Biochemist: The target is the probable bacterial chemoreceptor glutamine deamidase CheD: MGVNLTVGMGEIQVVRGAGNVLTALGLGSCVGVCLYDPLTRVAGMVHVVLPKSQASKTGELPGKFADTAIPAIVQRMVEQGASVSRLKAAIAGGAQLFQFGVSSSLDVGARNAEAVIIALREAGIPLQAKDVGGSAGRTLRLISDNGLIVVRTIGGAERELAVLGNILASSGVAA

The starting binder is a nanobody: EVQLVESGGGLVQAGGSLRLSCVASGITIENSILAWYRQPPGNERDWVATIAGDRTNYADSVKGRFTVSRDNAKNTLYLQMNSLEPEDTATYYCWDILRGIWGQGTLVTVSS

Where do they meet?

Structural biologist: On CheD's helices around P71 and E122, and the stretch around V84. Numbering is sequential along each chain, with no antibody scheme. The binder's CDR1 sits by target V84, CDR2 hydrogen-bonds to the target backbone, and CDR3 rests on target P71 and V74. Framework Y37 and W47 meet target E122. All effects on binding here are estimated from computed structures, and none has been tested experimentally.

Biochemist: In the first round, how is binding affected by I33L+D54S in the binder?

Structural biologist: Very negatively, the predictions say. I33 in CDR1 nestles against target V84 and A123, while D54 in CDR2 only grazes target S85. The variant has no reliable binding pose, and neither substitution can be blamed separately. The starting design remains our reference, the best so far.

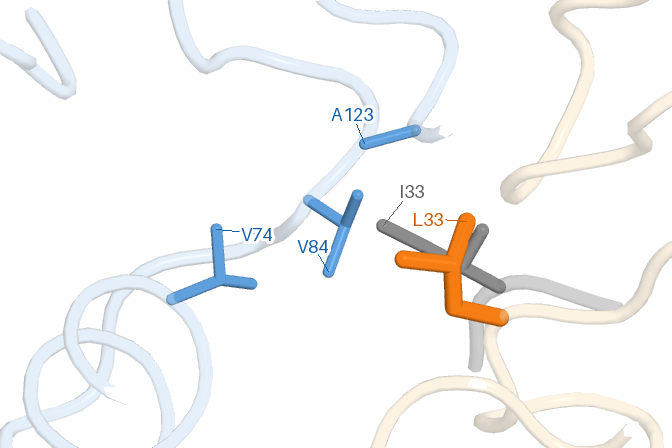
I33L is shown with the old side chain gray, the new one orange, and target V74, V84 and A123 blue. Here and below, any dashes link polar atoms that lie close in one sampled model; the text goes by what most predictions agree on, which may be fewer bonds.

Biochemist: If we introduce I97F, should we expect the binder to improve?

Structural biologist: Yes, improvement is expected. In CDR3, I97 touches target P71, whereas phenylalanine also reaches I70, V74 and A123. The ring plausibly covers this hydrophobic patch more fully. I97F joins the reference.

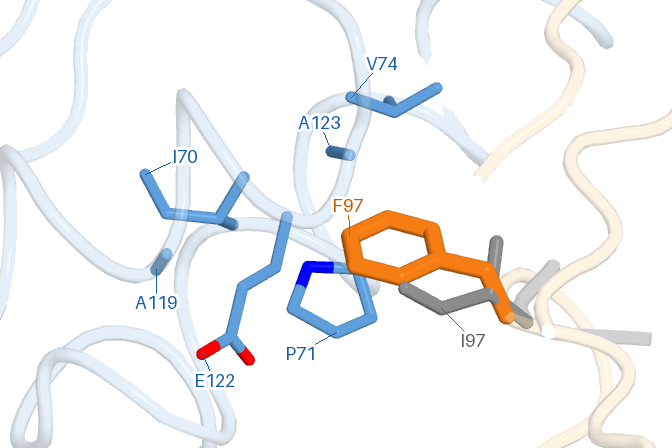
I97F is shown with target I70, P71, V74 and A123.

Biochemist: Is S32G+L98F an upgrade over the reference?

Structural biologist: No, it's a predicted downgrade. Binder position 32 still just brushes target V84, and F98 lies against target V74 and Q75 as leucine does. Elsewhere, hydrogen bonds disappear between binder N31 and target V84, and between binder Y58 and target R121. Glycine might loosen CDR1, or the ring might shift the fit. Neither substitution is kept.

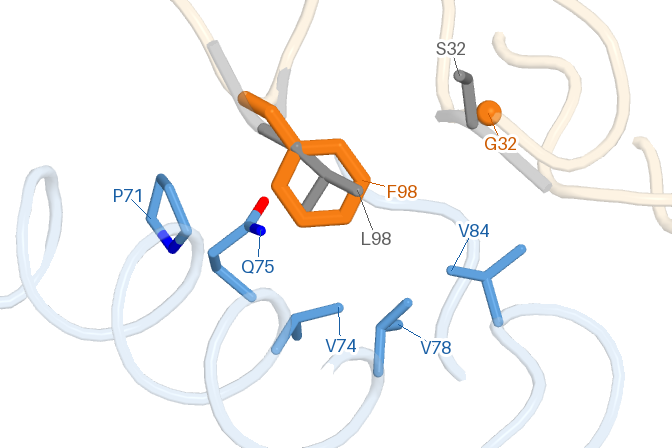
S32G+L98F is shown with target V74, Q75 and V84.

Biochemist: What does R55N do to binding?

Structural biologist: It sharply weakens predicted binding. R55 in CDR2 hydrogen-bonds to the backbone of target V84, S85 and L87, and leans on S85 and P126. Asparagine retains only the S85 bond, probably because it lacks arginine's reach and broad array of hydrogen-bond donors. R55 stays.

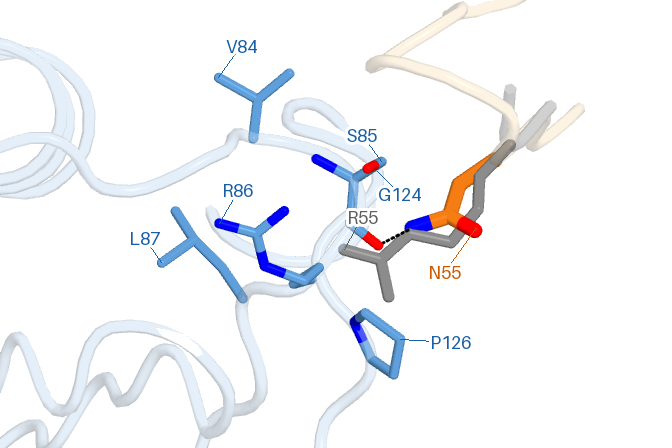
R55N is shown with target V84, S85, L87 and P126.

Biochemist: Should we expect an improvement from G100R?

Structural biologist: Yes, binding is predicted to improve. G100 in CDR3 has no consistent contact with CheD, while arginine settles against target P71. Its long side chain adds packing surface, and its positive charge may suit the nearby target D67. The reference now carries I97F+G100R.

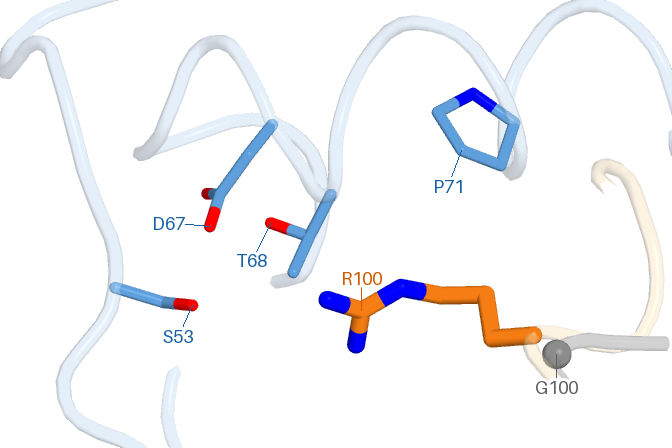
G100R is shown with target S53, D67, T68 and P71.

Biochemist: Would D54N be an upgrade?

Structural biologist: No, it's modelled as a sideways move. Aspartate and asparagine both merely skim target S85, so the charge at this peripheral position seems to matter little. We keep D54.

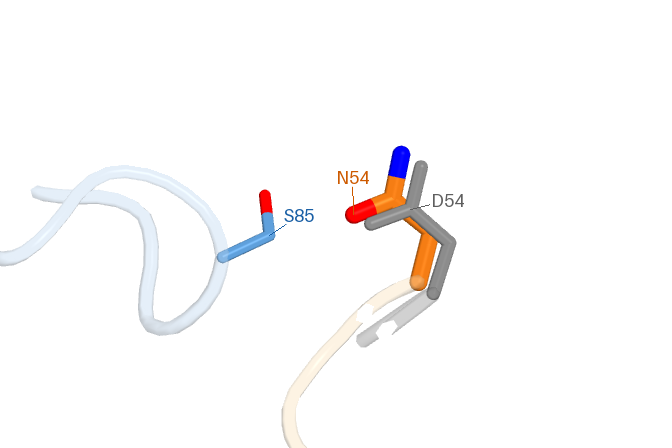
D54N is shown with target S85.

Biochemist: How does binding respond to R100F?

Structural biologist: The prediction is much worse. Both side chains rest on target P71, so that contact doesn't explain the difference. My inference is that arginine's charge or flexibility matters beside target D67, and a rigid, neutral ring offers neither. R100 stays.

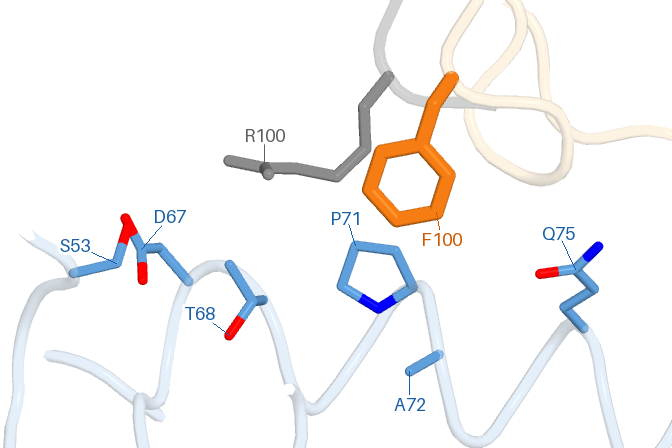
R100F is shown with target D67, T68, P71 and Q75.

Biochemist: If we introduce T50V+Y58W, should the binder improve?

Structural biologist: No, expect no meaningful change. In CDR2, valine preserves threonine's packing against target E122 and A123, but lacks the hydroxyl that bonds to the E122 backbone. W58 gives up tyrosine's faint contact with target R121. Binder N57 also loses its bond to the R121 backbone, while binder L98 gains contact with target P71. These changes may offset each other, and the reference stands.

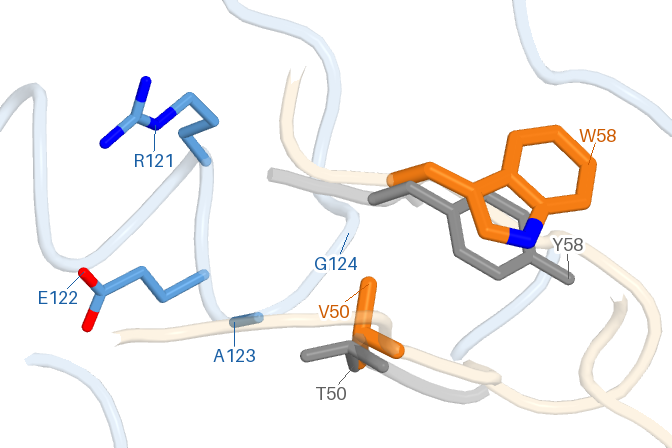
T50V+Y58W is shown with target R121, E122 and A123.

Biochemist: Is L98Y a step up from the reference?

Structural biologist: No, it's a large step down in predicted binding. Leucine contacts target V74, and tyrosine extends to Q75 and V78 as well. Meanwhile, binder K63 comes close to target R121, another positive charge. A bulky ring may shift the binder unfavorably even while touching more of the target. L98Y is dropped.

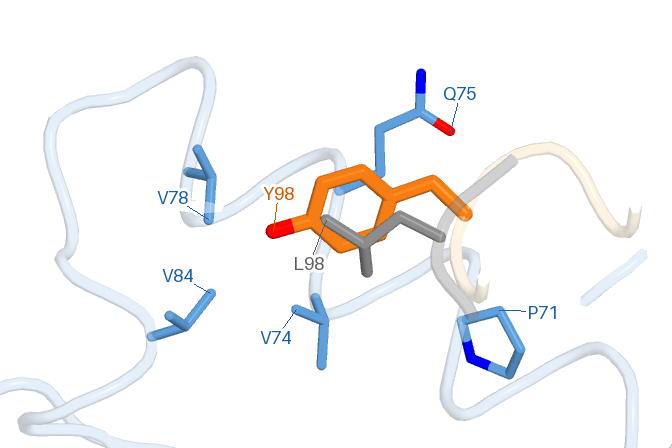
L98Y is shown with target V74, Q75 and V78.

Biochemist: How is binding affected by F97N?

Structural biologist: It isn't, really, according to the predictions. In this reference, F97 covers target I70, P71 and A123, while asparagine touches only P71. The contacts don't explain why that loss is tolerated, which cautions against attributing phenylalanine's earlier gain to hydrophobic coverage alone. F97 is retained.

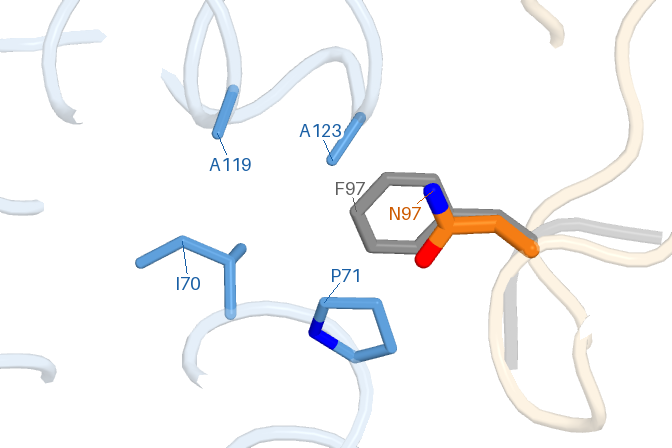
F97N is shown with target I70, P71 and A123.

Biochemist: Would you expect R55V to improve the binder?

Structural biologist: No, expect a steep decline. Valine's side chain cannot make arginine's hydrogen bonds to the backbone of target V84, S85 and L87. The binder adopts a different pose, with V55 against target L148, R159 and E160. That suggests R55 helps hold it at the original site, and we keep the arginine.

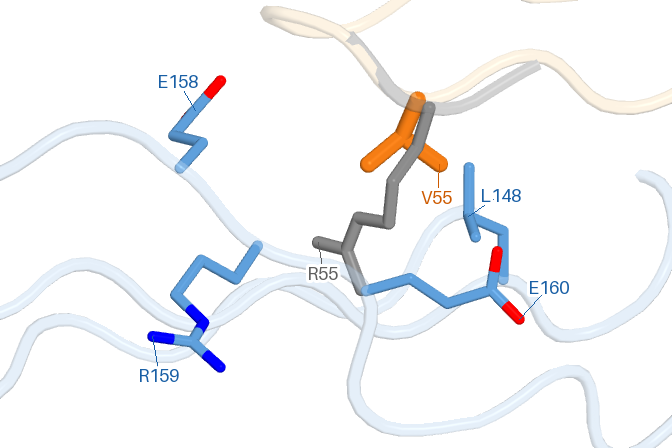
R55V is shown with target L148, R159 and E160, with the old binder laid onto the new pose.

Biochemist: Does N31D count as an upgrade?

Structural biologist: No, it's a major predicted downgrade. N31 in CDR1 hydrogen-bonds to the backbone of target A82 and V84 and sits snugly against V84. Aspartate makes only glancing contact with target V78 and V84. Asparagine's amide can donate hydrogen bonds to backbone carbonyls, whereas a carboxylate cannot, which likely explains the loss. N31 stays.

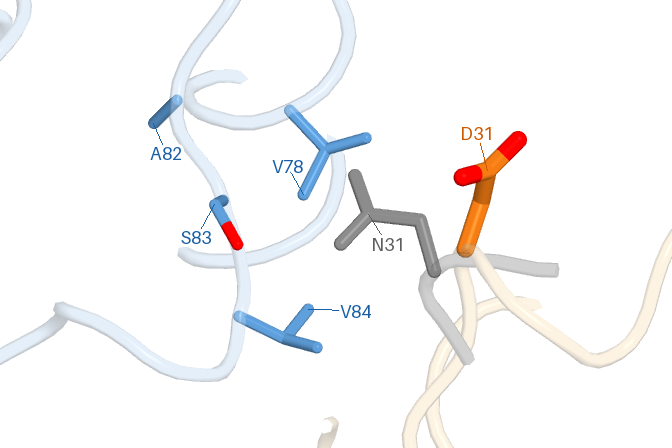
N31D is shown with target V78, A82, S83 and V84.

Biochemist: How does Y58W+L98I affect binding?

Structural biologist: Positively, in the predictions. Where L98 contacts target V74, isoleucine meets both V74 and Q75. W58 has no lasting target contact, whereas tyrosine grazes target R121. Isoleucine's different branching may fit the helix better, but neither substitution appears alone, so the credit belongs to the pair. Both enter the reference.

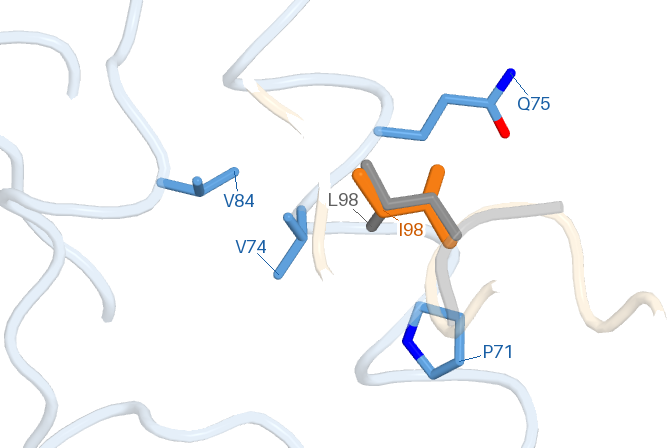
L98I is shown with target P71, V74, Q75 and V84.

Biochemist: If we add I33F, should we expect a gain?

Structural biologist: No, expect a large decline. I33 fits against target V84 and A123, but with phenylalanine the binder cannot be placed with confidence. The space may be too tight for a ring. A strict shape requirement would also fit the earlier I33L result, although D54S accompanies that one. I33 stays.

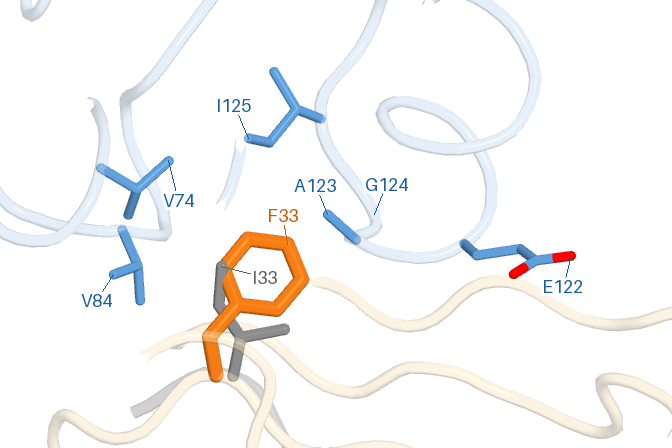
I33F is shown with target V74, V84 and A123, with the variant laid onto the earlier design's pose.

Biochemist: Is N31I+F97W an upgrade for binding?

Structural biologist: No, it's computed to be a severe downgrade. I31 loses asparagine's bonds to the backbone of target A82 and V84, and hardly reaches V84. W97 keeps target P71 and A123, trades I70 for E122, and bonds to the E122 backbone. A salt bridge that the reference makes between binder R100 and target D67 also disappears. Losing N31 is a plausible cause, but tryptophan may contribute. Neither substitution is kept.

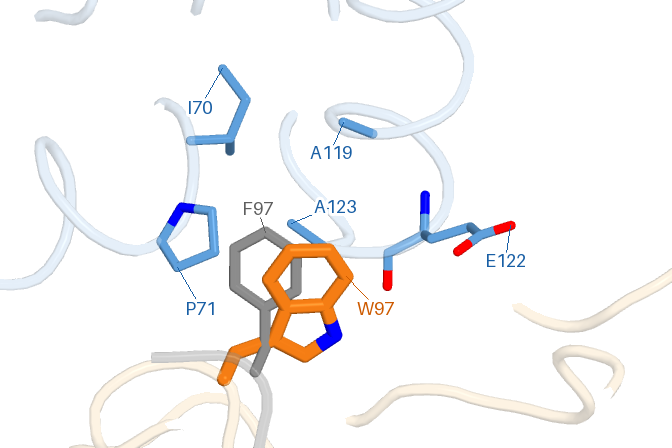
F97W is shown with target I70, P71, E122 and A123.

Biochemist: What does N31D do to binding in the current reference?

Structural biologist: It greatly weakens predicted binding here too. The bonds to target A82 and V84 give way to a light touch on V84, and binder R100 loses its salt bridge with target D67. The apparent need for a hydrogen-bond donor persists in this background, so N31 remains.

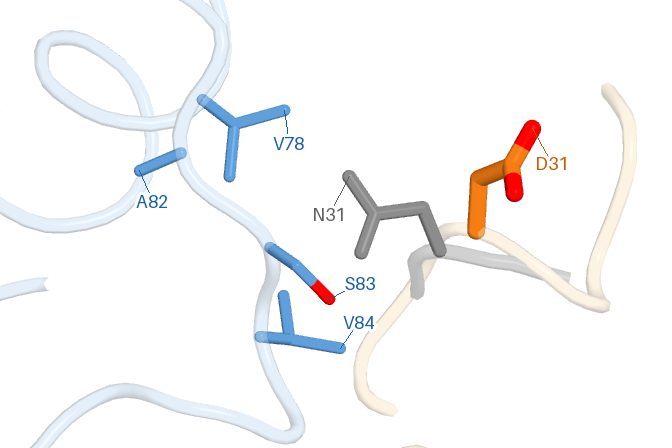
N31D is shown beside target V78, A82, S83 and V84.

Biochemist: Should we expect the binder to improve with R55K?

Structural biologist: No, expect a decline. Lysine keeps the backbone bond and packing at target S85, but loses arginine's bonds to V84 and L87 and its contact with P126. The penalty is milder than with asparagine or valine, suggesting that length and charge help, while arginine's flat guanidinium group is needed for the full network. R55 stays.

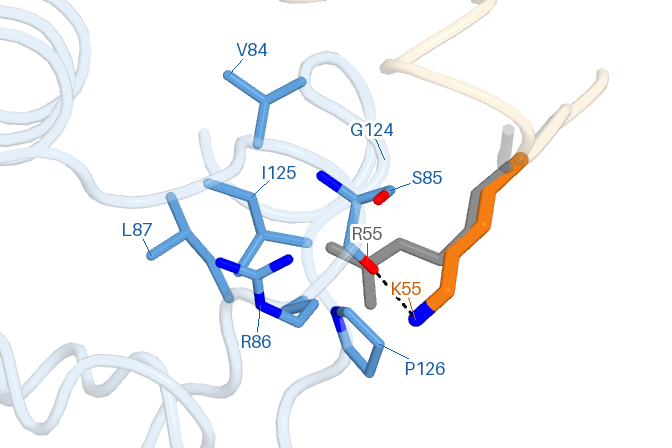
R55K is shown with target V84, S85, L87 and P126.

Biochemist: Which design comes out best overall?

Structural biologist: The one carrying Y58W+I97F+L98I+G100R. It is predicted to bind far better than the start, and its interface is modelled with confidence. Its sequence is: EVQLVESGGGLVQAGGSLRLSCVASGITIENSILAWYRQPPGNERDWVATIAGDRTNWADSVKGRFTVSRDNAKNTLYLQMNSLEPEDTATYYCWDFIRRIWGQGTLVTVSS

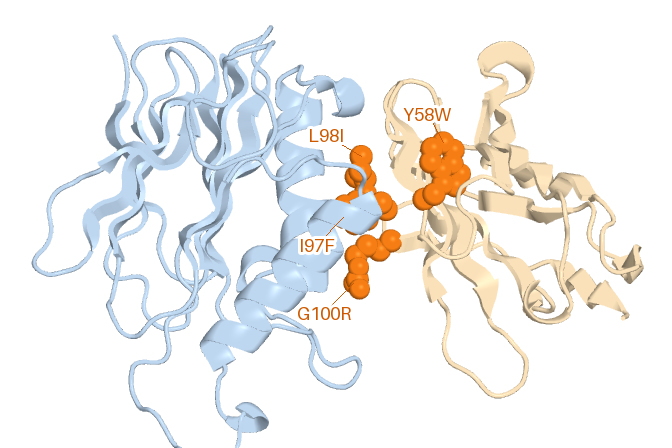
The final complex is shown with the target pale blue, the binder pale orange, and side chains that differ from the start as orange spheres.

Biochemist: So what does this target want from a binder?

Structural biologist: The predictions favor hydrogen-bond donors facing the target backbone from A82 to L87, specifically asparagine at binder position 31 and arginine at 55, with binder I33 fitted against target V84 and A123. Binder Y37, W47, T50 and N57 hold the region around target R121 and E122, although the T50 and N57 hydrogen bonds appear dispensable in one paired variant.

In CDR3, they favor phenylalanine at 97 over the starting isoleucine, with asparagine doing about as well as the ring. They also favor a branched aliphatic side chain at 98 against target V74, best seen as isoleucine paired with W58, and arginine at 100 beside target P71 and D67.

They argue against aromatic rings at binder positions 33, 98 and 100, a negative charge at 31, and shorter replacements for R55, even lysine. On this surface, the predictions favor well-placed donors and close fit over added bulk.